# Nanobody variants against a bacterial OsmC family protein

Target, an OsmC family protein from bacteria: MHQIVVKYEGDLRTRARHLQSGNEIVTDAPIDNHGKGEAFSPTDLASAALASCILTIMGIVGERGGMELKGTRAEVTKDMSPNPRRISSIHVKIYFKIKSR

Starting nanobody, numbered sequentially along the chain: QVQLVESGGGLVQAGGSLRLSCAASGRLSSVLLIGWFRQAPGKEREFVAAIVWSDDDTYYADSVKGRFTISRDNAKNTVYLQMNSLKPEDTAVYYCAALELTISSGLRIRIPFYWGQGTQVTVSS

Predicted structure:
């Protein structure tokens, strides 16, 4: 069972801890939303998580299909809408590297 | 949701050439790539070549690089595999396959392969 604890540390920053592993992620609001832009914003993190899920599943599917995909990467762009401030879309461009296994 | 029909297989002498075709139909908007795979008797299916649907980038297994060329005709939604300088070890059933990406509500990510029926290529010595 995984559990994540997220704490607001003030100054529009948060710290999330993955309890099983002890790994942490820090977020900071983006400059265009009163932050300092010194870490992933929460919406950047959400966008990166989508890309990570896609690449992970591709790795699994590729191995089953006889493809090695090491080196495949994604470029991620999020679009924000106002009123309320929200992610309106996430664009994921995949740059494949494919070899036989 | 994606249907693939291969054609163009047959018997050819070593050193010869064949062109395989893969006609793709159905919902193609979510296809990431279409590729060719082959399976020789008693062996696992192996990757041969792929073309990336968004930008036409191509990839080849080392064993076929320089001899095989993958291409597509966008007007016909057809992918081709031009096989030159064929060798007896190229003998296999060749499959066309499409890799699709779909994302549905609740962040349900699906990346299925769709496979054609296969076409036999036999290279005699």
């Amino acid at each position: 069972m995984h559990q994540i604890v997220v704490k607001y540390e003030g100054d529009l920053r948060t710290r999330a801890r993955h309890l099983q592993s002890g790994n942490e992620i820090v977020t900071d609001a983006p400059i265009d939303n009163h932050g300092k832009g010194e870490a992933f914003s929460p919406t950047d993190l959400a966008s990166a998580a989508l890309a990570s899920c896609i690449l992970t599943i591709m790795g699994i599917v590729g191995e089953r299909g006889g493809m090695e995909l090491k080196g495949t990467r994604a470029e991620v762009t999020k679009d924000m809408s106002p009123n309320p401030r929200r992610i309106s879309s996430i664009h994921v461009k995949i740059y494949f590297k494919i070899k036989s296994r | 949701q994606v249907q693939l029909v291969e054609s163009g297989g047959g018997l050819v002498q070593a050193g010869g050439s064949l062109r395989l075709s893969c006609a793709a139909s159905g919902r193609l908007s979510s296809v990431l790539l279409i590729g060719w795979f082959r399976q020789a008797p008693g062996k696992e299916r192996e990757f041969v070549a792929a073309i990336v649907w968004s930008d036409d980038d191509t990839y080849y297994a080392d064993s076929v690089k320089g001899r095989f060329t993958i291409s597509r005709d966008n007007a016909k939604n057809t992918v081709y595999l031009q096989m030159n300088s064929l060798k007896p070890e190229d003998t296999a059933v060749y499959y066309c396959a499409a890799l699709e990406l779909t994302i549905s509500s609740g962040l349900r990510i699906r990346i299925p392969f769709y496979w054609g029926q296969g076409t036999q290529v036999t290279v005699s010595s």

All structures and shifts in binding described here are computed predictions, untested by experiment.

## 1. T102R+I111A

In the binder's CDR3, T102 has no lasting target contact, while I111 rests against the target's helical I57, M58 and V61. The variant is predicted to bind about as well as the start, which remains the baseline. R102 finds no partner and A111 only grazes I57 and V61, so isoleucine's bulk may be dispensable.

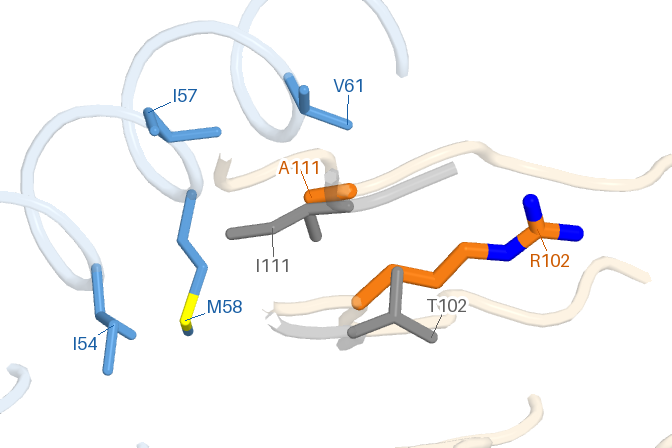
I111A and T102R with target I54, I57, M58 and V61 (old side chains gray, new orange, target residues blue). Each close-up shows one of several predicted models, with close polar atoms joined by dashes; a bond that most other predictions lack is treated as absent in the text.

## 2. L32G

L32 in CDR1 lies against the target's loop residue F96. The variant is predicted to bind far worse and is dropped. No reliable complex emerges, perhaps because glycine removes hydrophobic cover from F96 and loosens CDR1.

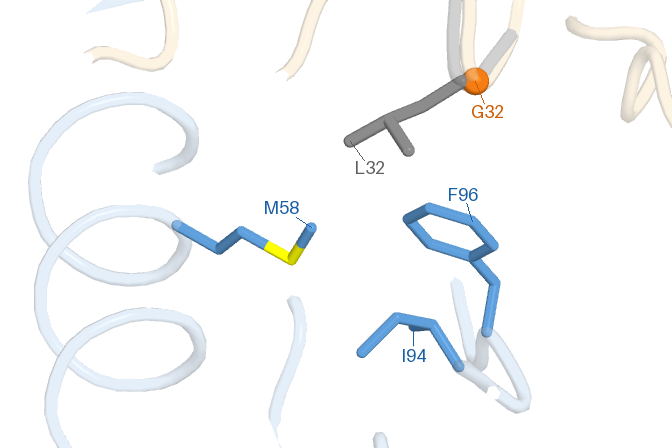
L32G with target M58, I94 and F96.

## 3. L33V+P112D

L33 in CDR1 also meets target F96; P112 in CDR3 has no persistent partner. This pair is predicted to improve binding and becomes the baseline. V33 touches both F96 and I98, and D112 brushes target V61 and R64. A snugger hydrophobic fit or an acid near arginine could help, but their effects cannot be separated.

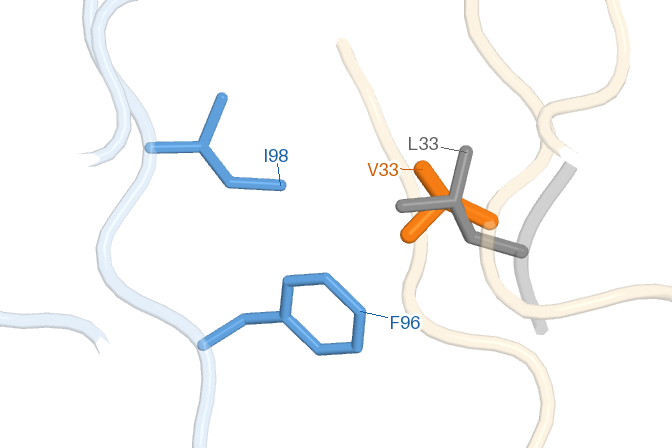
L33V with target F96 and I98.

## 4. L32M+F113M

L32 contacts target F96, and F113 in CDR3 covers target V61, G65 and M67. Predicted binding is essentially unchanged, so the baseline stays. M32 also reaches target M58, M113 keeps V61 and M67, and framework F37 picks up target G66. Flexible, nonpolar methionine seems an adequate substitute at both sites.

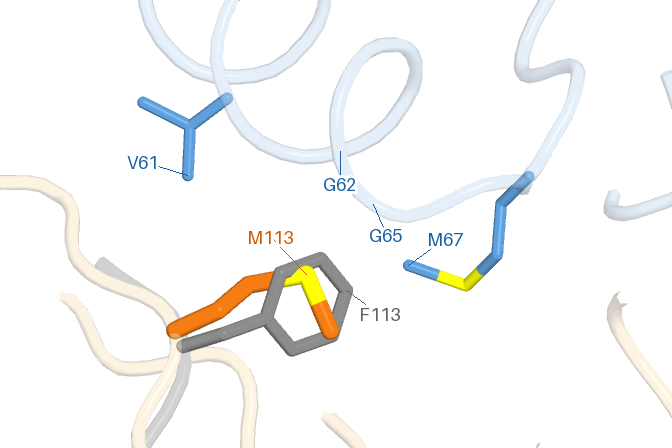
F113M with target V61, G62, G65 and M67.

## 5. L99V+I103S+F113L

In CDR3, L99 skims target V61 and M67, I103 skims L50 and I54, and F113 sits on V61, G65 and M67. The variant is expected to be a much weaker binder and is discarded. Its placement is uncertain; trimming several hydrophobic side chains together may leave too little to hold the target's helical face.

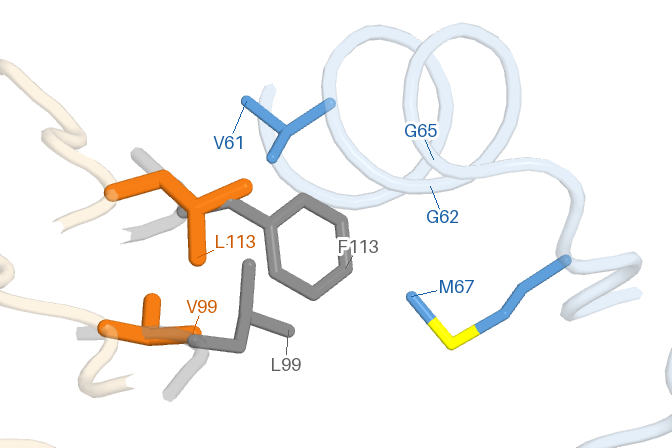
F113L and L99V with target V61, G62, G65 and M67.

## 6. A50S+Y59D+I109R

In CDR2, A50 lightly contacts target I98, while Y59 hydrogen-bonds to the F96 backbone and leans on K97 and I98. I109 in CDR3 meets target C53, I54 and I57. The variant scores far below the baseline in predicted binding and is set aside. It has no dependable binding mode, plausibly because charges replace side chains at largely nonpolar contacts, though no single change can be blamed.

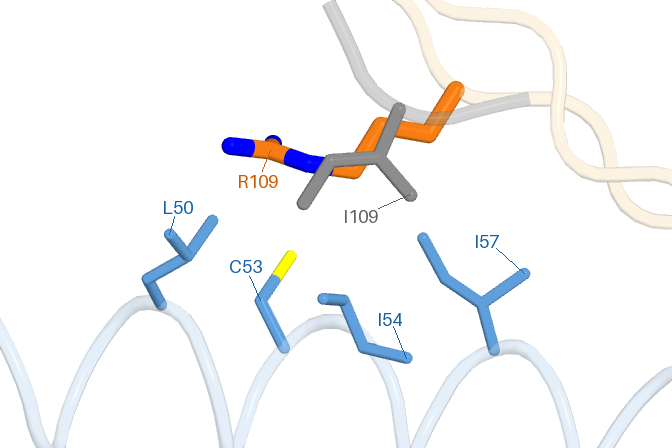
I109R with target L50, C53, I54 and I57.

## 7. Y59W+L99S

Y59 supplies the hydrogen bond to the target's F96 backbone, and L99 lies at the edge of target V61 and M67. The result is a far poorer predicted binder and is not kept. The model cannot place it convincingly. Tryptophan lacks tyrosine's hydroxyl, and serine may remove hydrophobic support from CDR3; either could matter.

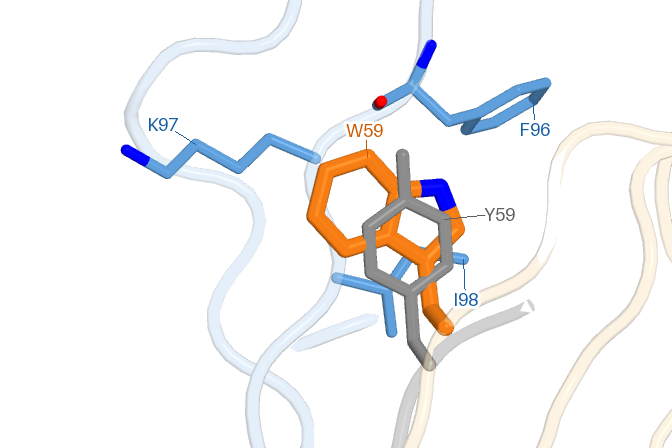
Y59W with target F96, K97 and I98.

## 8. F113R

F113 spans target V61, G65 and M67. Arginine here is predicted to impair binding severely, leaving the baseline in place. No trustworthy complex forms, probably because a positive charge suits neither this nonpolar patch nor the nearby target R64.

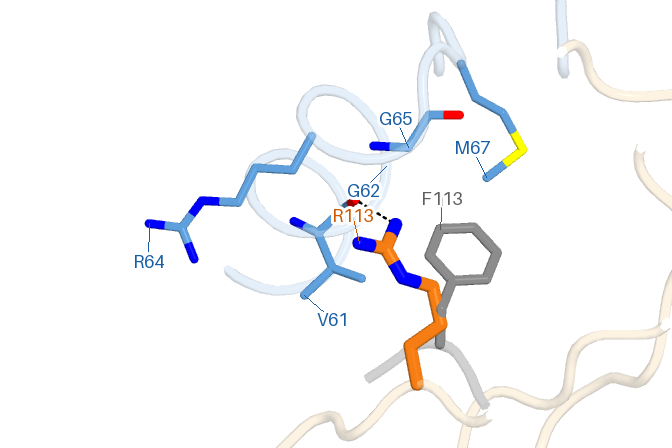
F113R with target V61, G62, R64, G65 and M67.

## 9. V33N+F113L

V33 touches target F96 and I98, and F113 touches V61, G65 and M67. The variant is predicted to bind worse and is rejected. The binder shifts: N33 keeps F96 and hydrogen-bonds to the target's I94 backbone, while L113 moves onto M67, F96 and I98. Binder L32 loses F96, and framework F47 loses M67 and I98. New contacts, including those of framework F37, apparently fail to compensate.

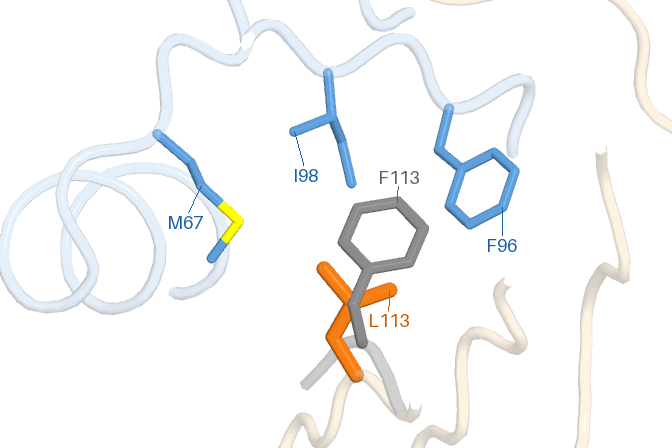
F113L with target M67, F96 and I98, the old binder laid onto the new pose.

## 10. A50V+L99V+D112E

All the original side chains make only glancing contacts: A50 with target I98, L99 with V61 and M67, and D112 with V61 and R64. Predicted binding falls far below that of the baseline, which stands. No credible pose is found. Such light contacts do not explain the loss; altered packing within the binder might.

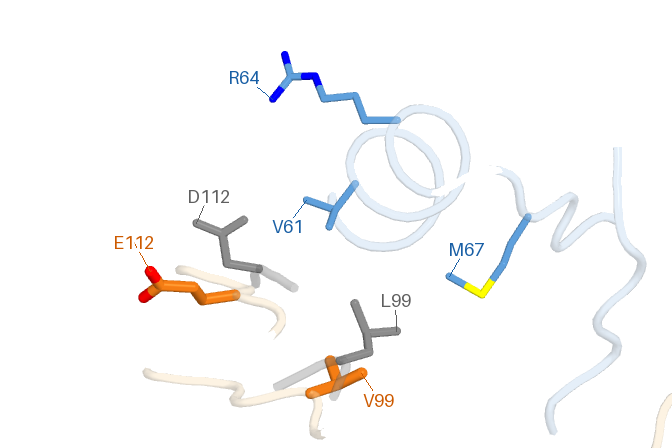
L99V and D112E with target V61, R64 and M67.

## 11. L99S+I111Q

L99 borders target V61 and M67, while I111 nestles among I54, I57, M58 and V61. The variant is expected to be a far weaker binder and goes no further. Its position on the target is unresolved. Polar groups probably suit this hydrophobic face poorly, although L99S also appeared in the loss of variant 7, so glutamine's share is unclear.

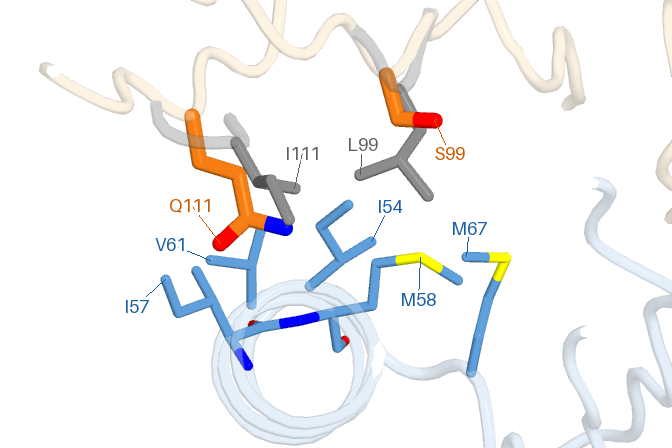
I111Q and L99S with target I54, I57, M58, V61 and M67, the variant laid onto the earlier design's pose.

## 12. L32M

L32, the CDR1 neighbor of target F96, now changes alone. The variant is predicted to bind on a par with the baseline, which is retained. M32 keeps F96 and adds M58 without evident benefit. The similar result of variant 4 suggests that F113M is roughly neutral too.

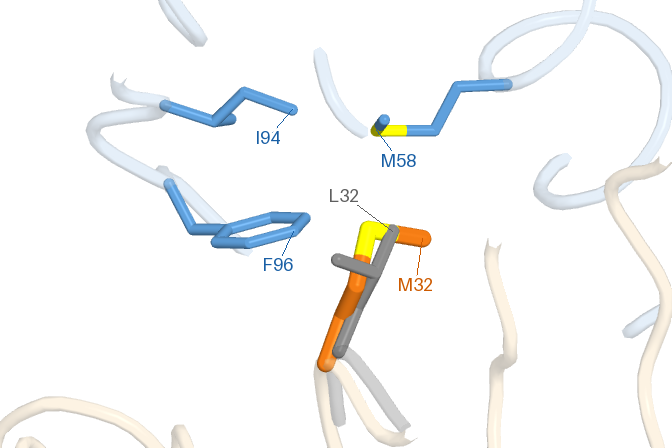
L32M with target M58, I94 and F96.

## 13. L107G

L107 in CDR3 has no consistent contact with the target. The variant is a better predicted binder and becomes the baseline. G107 makes no lasting contact either, so the interface offers no explanation; glycine may let the loop bend more favorably.

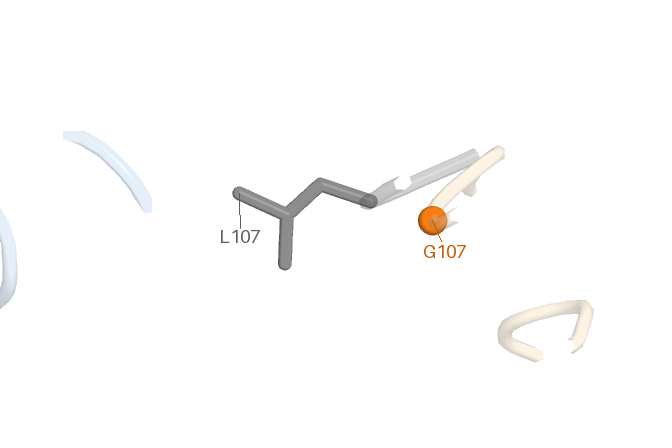
L107G, with no target residue close enough to draw.

## 14. L28T+I109V+F113M

L28 in CDR1 has no stable partner, I109 lies on target C53, I54 and I57, and F113 on V61, G65 and M67. Predicted binding holds about level, and the changes are not adopted. T28 stays unengaged, V109 preserves isoleucine's contacts, and M113 keeps V61 and M67. Binder L99 gains target M58, and W115 gains G65. Retaining nonpolar character at the contacts appears sufficient.

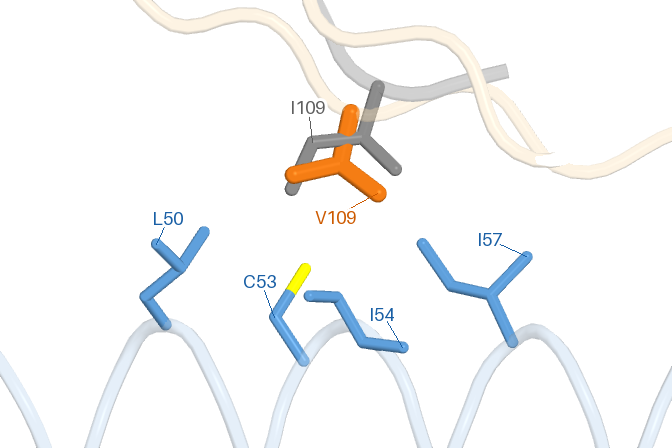
I109V with target L50, C53, I54 and I57.

## 15. L32F

L32 sits beside the ring of target F96. Phenylalanine is predicted to impair binding greatly and is not carried forward. The complex is no longer well defined. With glycine also unfavorable and methionine tolerated, this site seems to need a medium-sized, nonaromatic hydrophobic side chain.

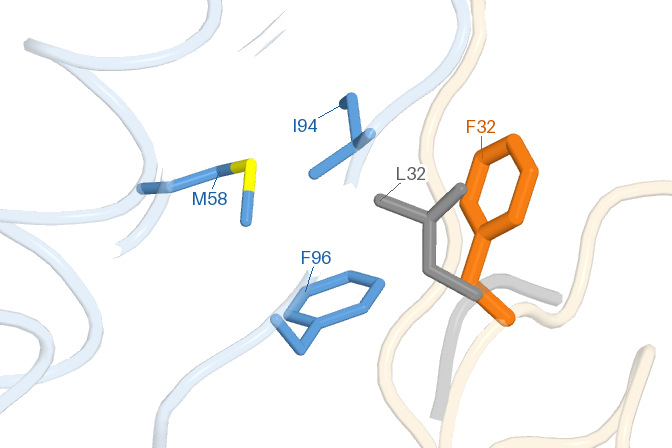
L32F with target M58, I94 and F96.

## 16. I103V

In the current baseline, I103 in CDR3 has no regular target contact. The variant is expected to bind similarly, so isoleucine stays. V103 is also unengaged, and binder I109 loses target C53 and I57 at no clear cost, suggesting some slack in this part of the loop.

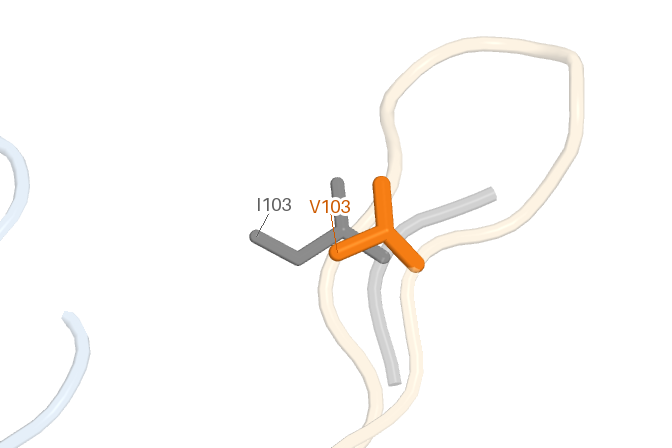
I103V, with no target residue near enough to show.

## 17. S30N+I111A+F113M

S30 in CDR1 has no enduring partner, I111 contacts target I54, I57, M58 and V61, and F113 contacts V61, G65 and M67. The combination is predicted to bind better and becomes the baseline. N30 remains unengaged, A111 keeps I57, M58 and V61, M113 keeps V61 and M67, and framework F37 gains target G66. Less bulk may let CDR3 settle against the helix, but I111A and F113M each appeared in neutral variants, so no one change earns the credit.

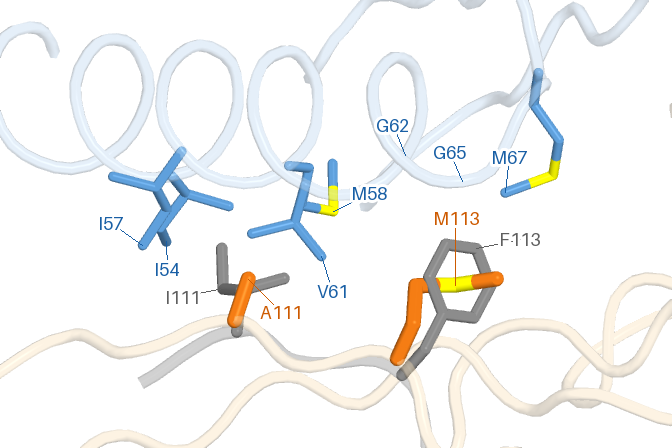
I111A and F113M with target I54, I57, M58, V61, G62, G65 and M67.

## The final design and what the target favors

Variant 17 is the best overall, carrying S30N+L33V+L107G+I111A+P112D+F113M. It is predicted to bind far better than the start, with moderate confidence in the modelled interface.

Final sequence: QVQLVESGGGLVQAGGSLRLSCAASGRLSNVLVIGWFRQAPGKEREFVAAIVWSDDDTYYADSVKGRFTISRDNAKNTVYLQMNSLKPEDTAVYYCAALELTISSGGRIRADMYWGQGTQVTVSS

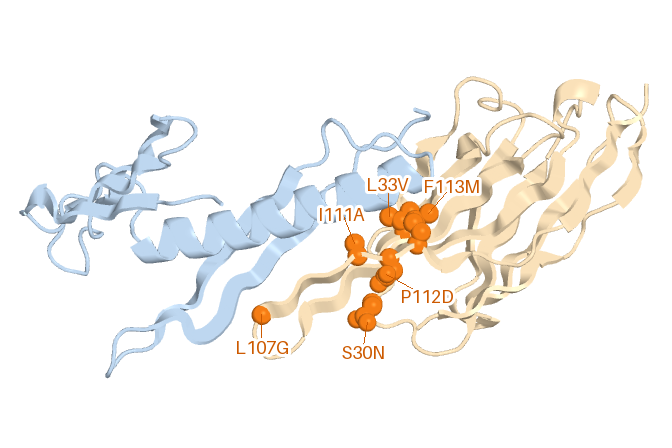
The final complex, with the target pale blue, the binder pale orange and side chains that differ from the start as orange spheres.

The predictions favor nonpolar cover over two neighboring target surfaces. On the helical face from L50 to V61, and the adjoining M67, CDR3 supplies L101, isoleucine or valine at 109, alanine or isoleucine at 111, and methionine or phenylalanine at 113. The best design pairs A111 with M113, and glycine is preferred to leucine at 107, outside the contacts.

Around the target's F96 and I98, the predictions favor leucine or methionine at binder position 32, valine at 33, and Y59 with its hydrogen bond to the target backbone. Binder V52 and framework F37, F47 and W115 complete the interface.

The clearest things to avoid are glycine or phenylalanine at 32 and arginine at 113. Replacing Y59 or L99, or putting polar side chains at 33, 109 or 111, also accompanies poorer predicted binding, though only ever alongside other changes.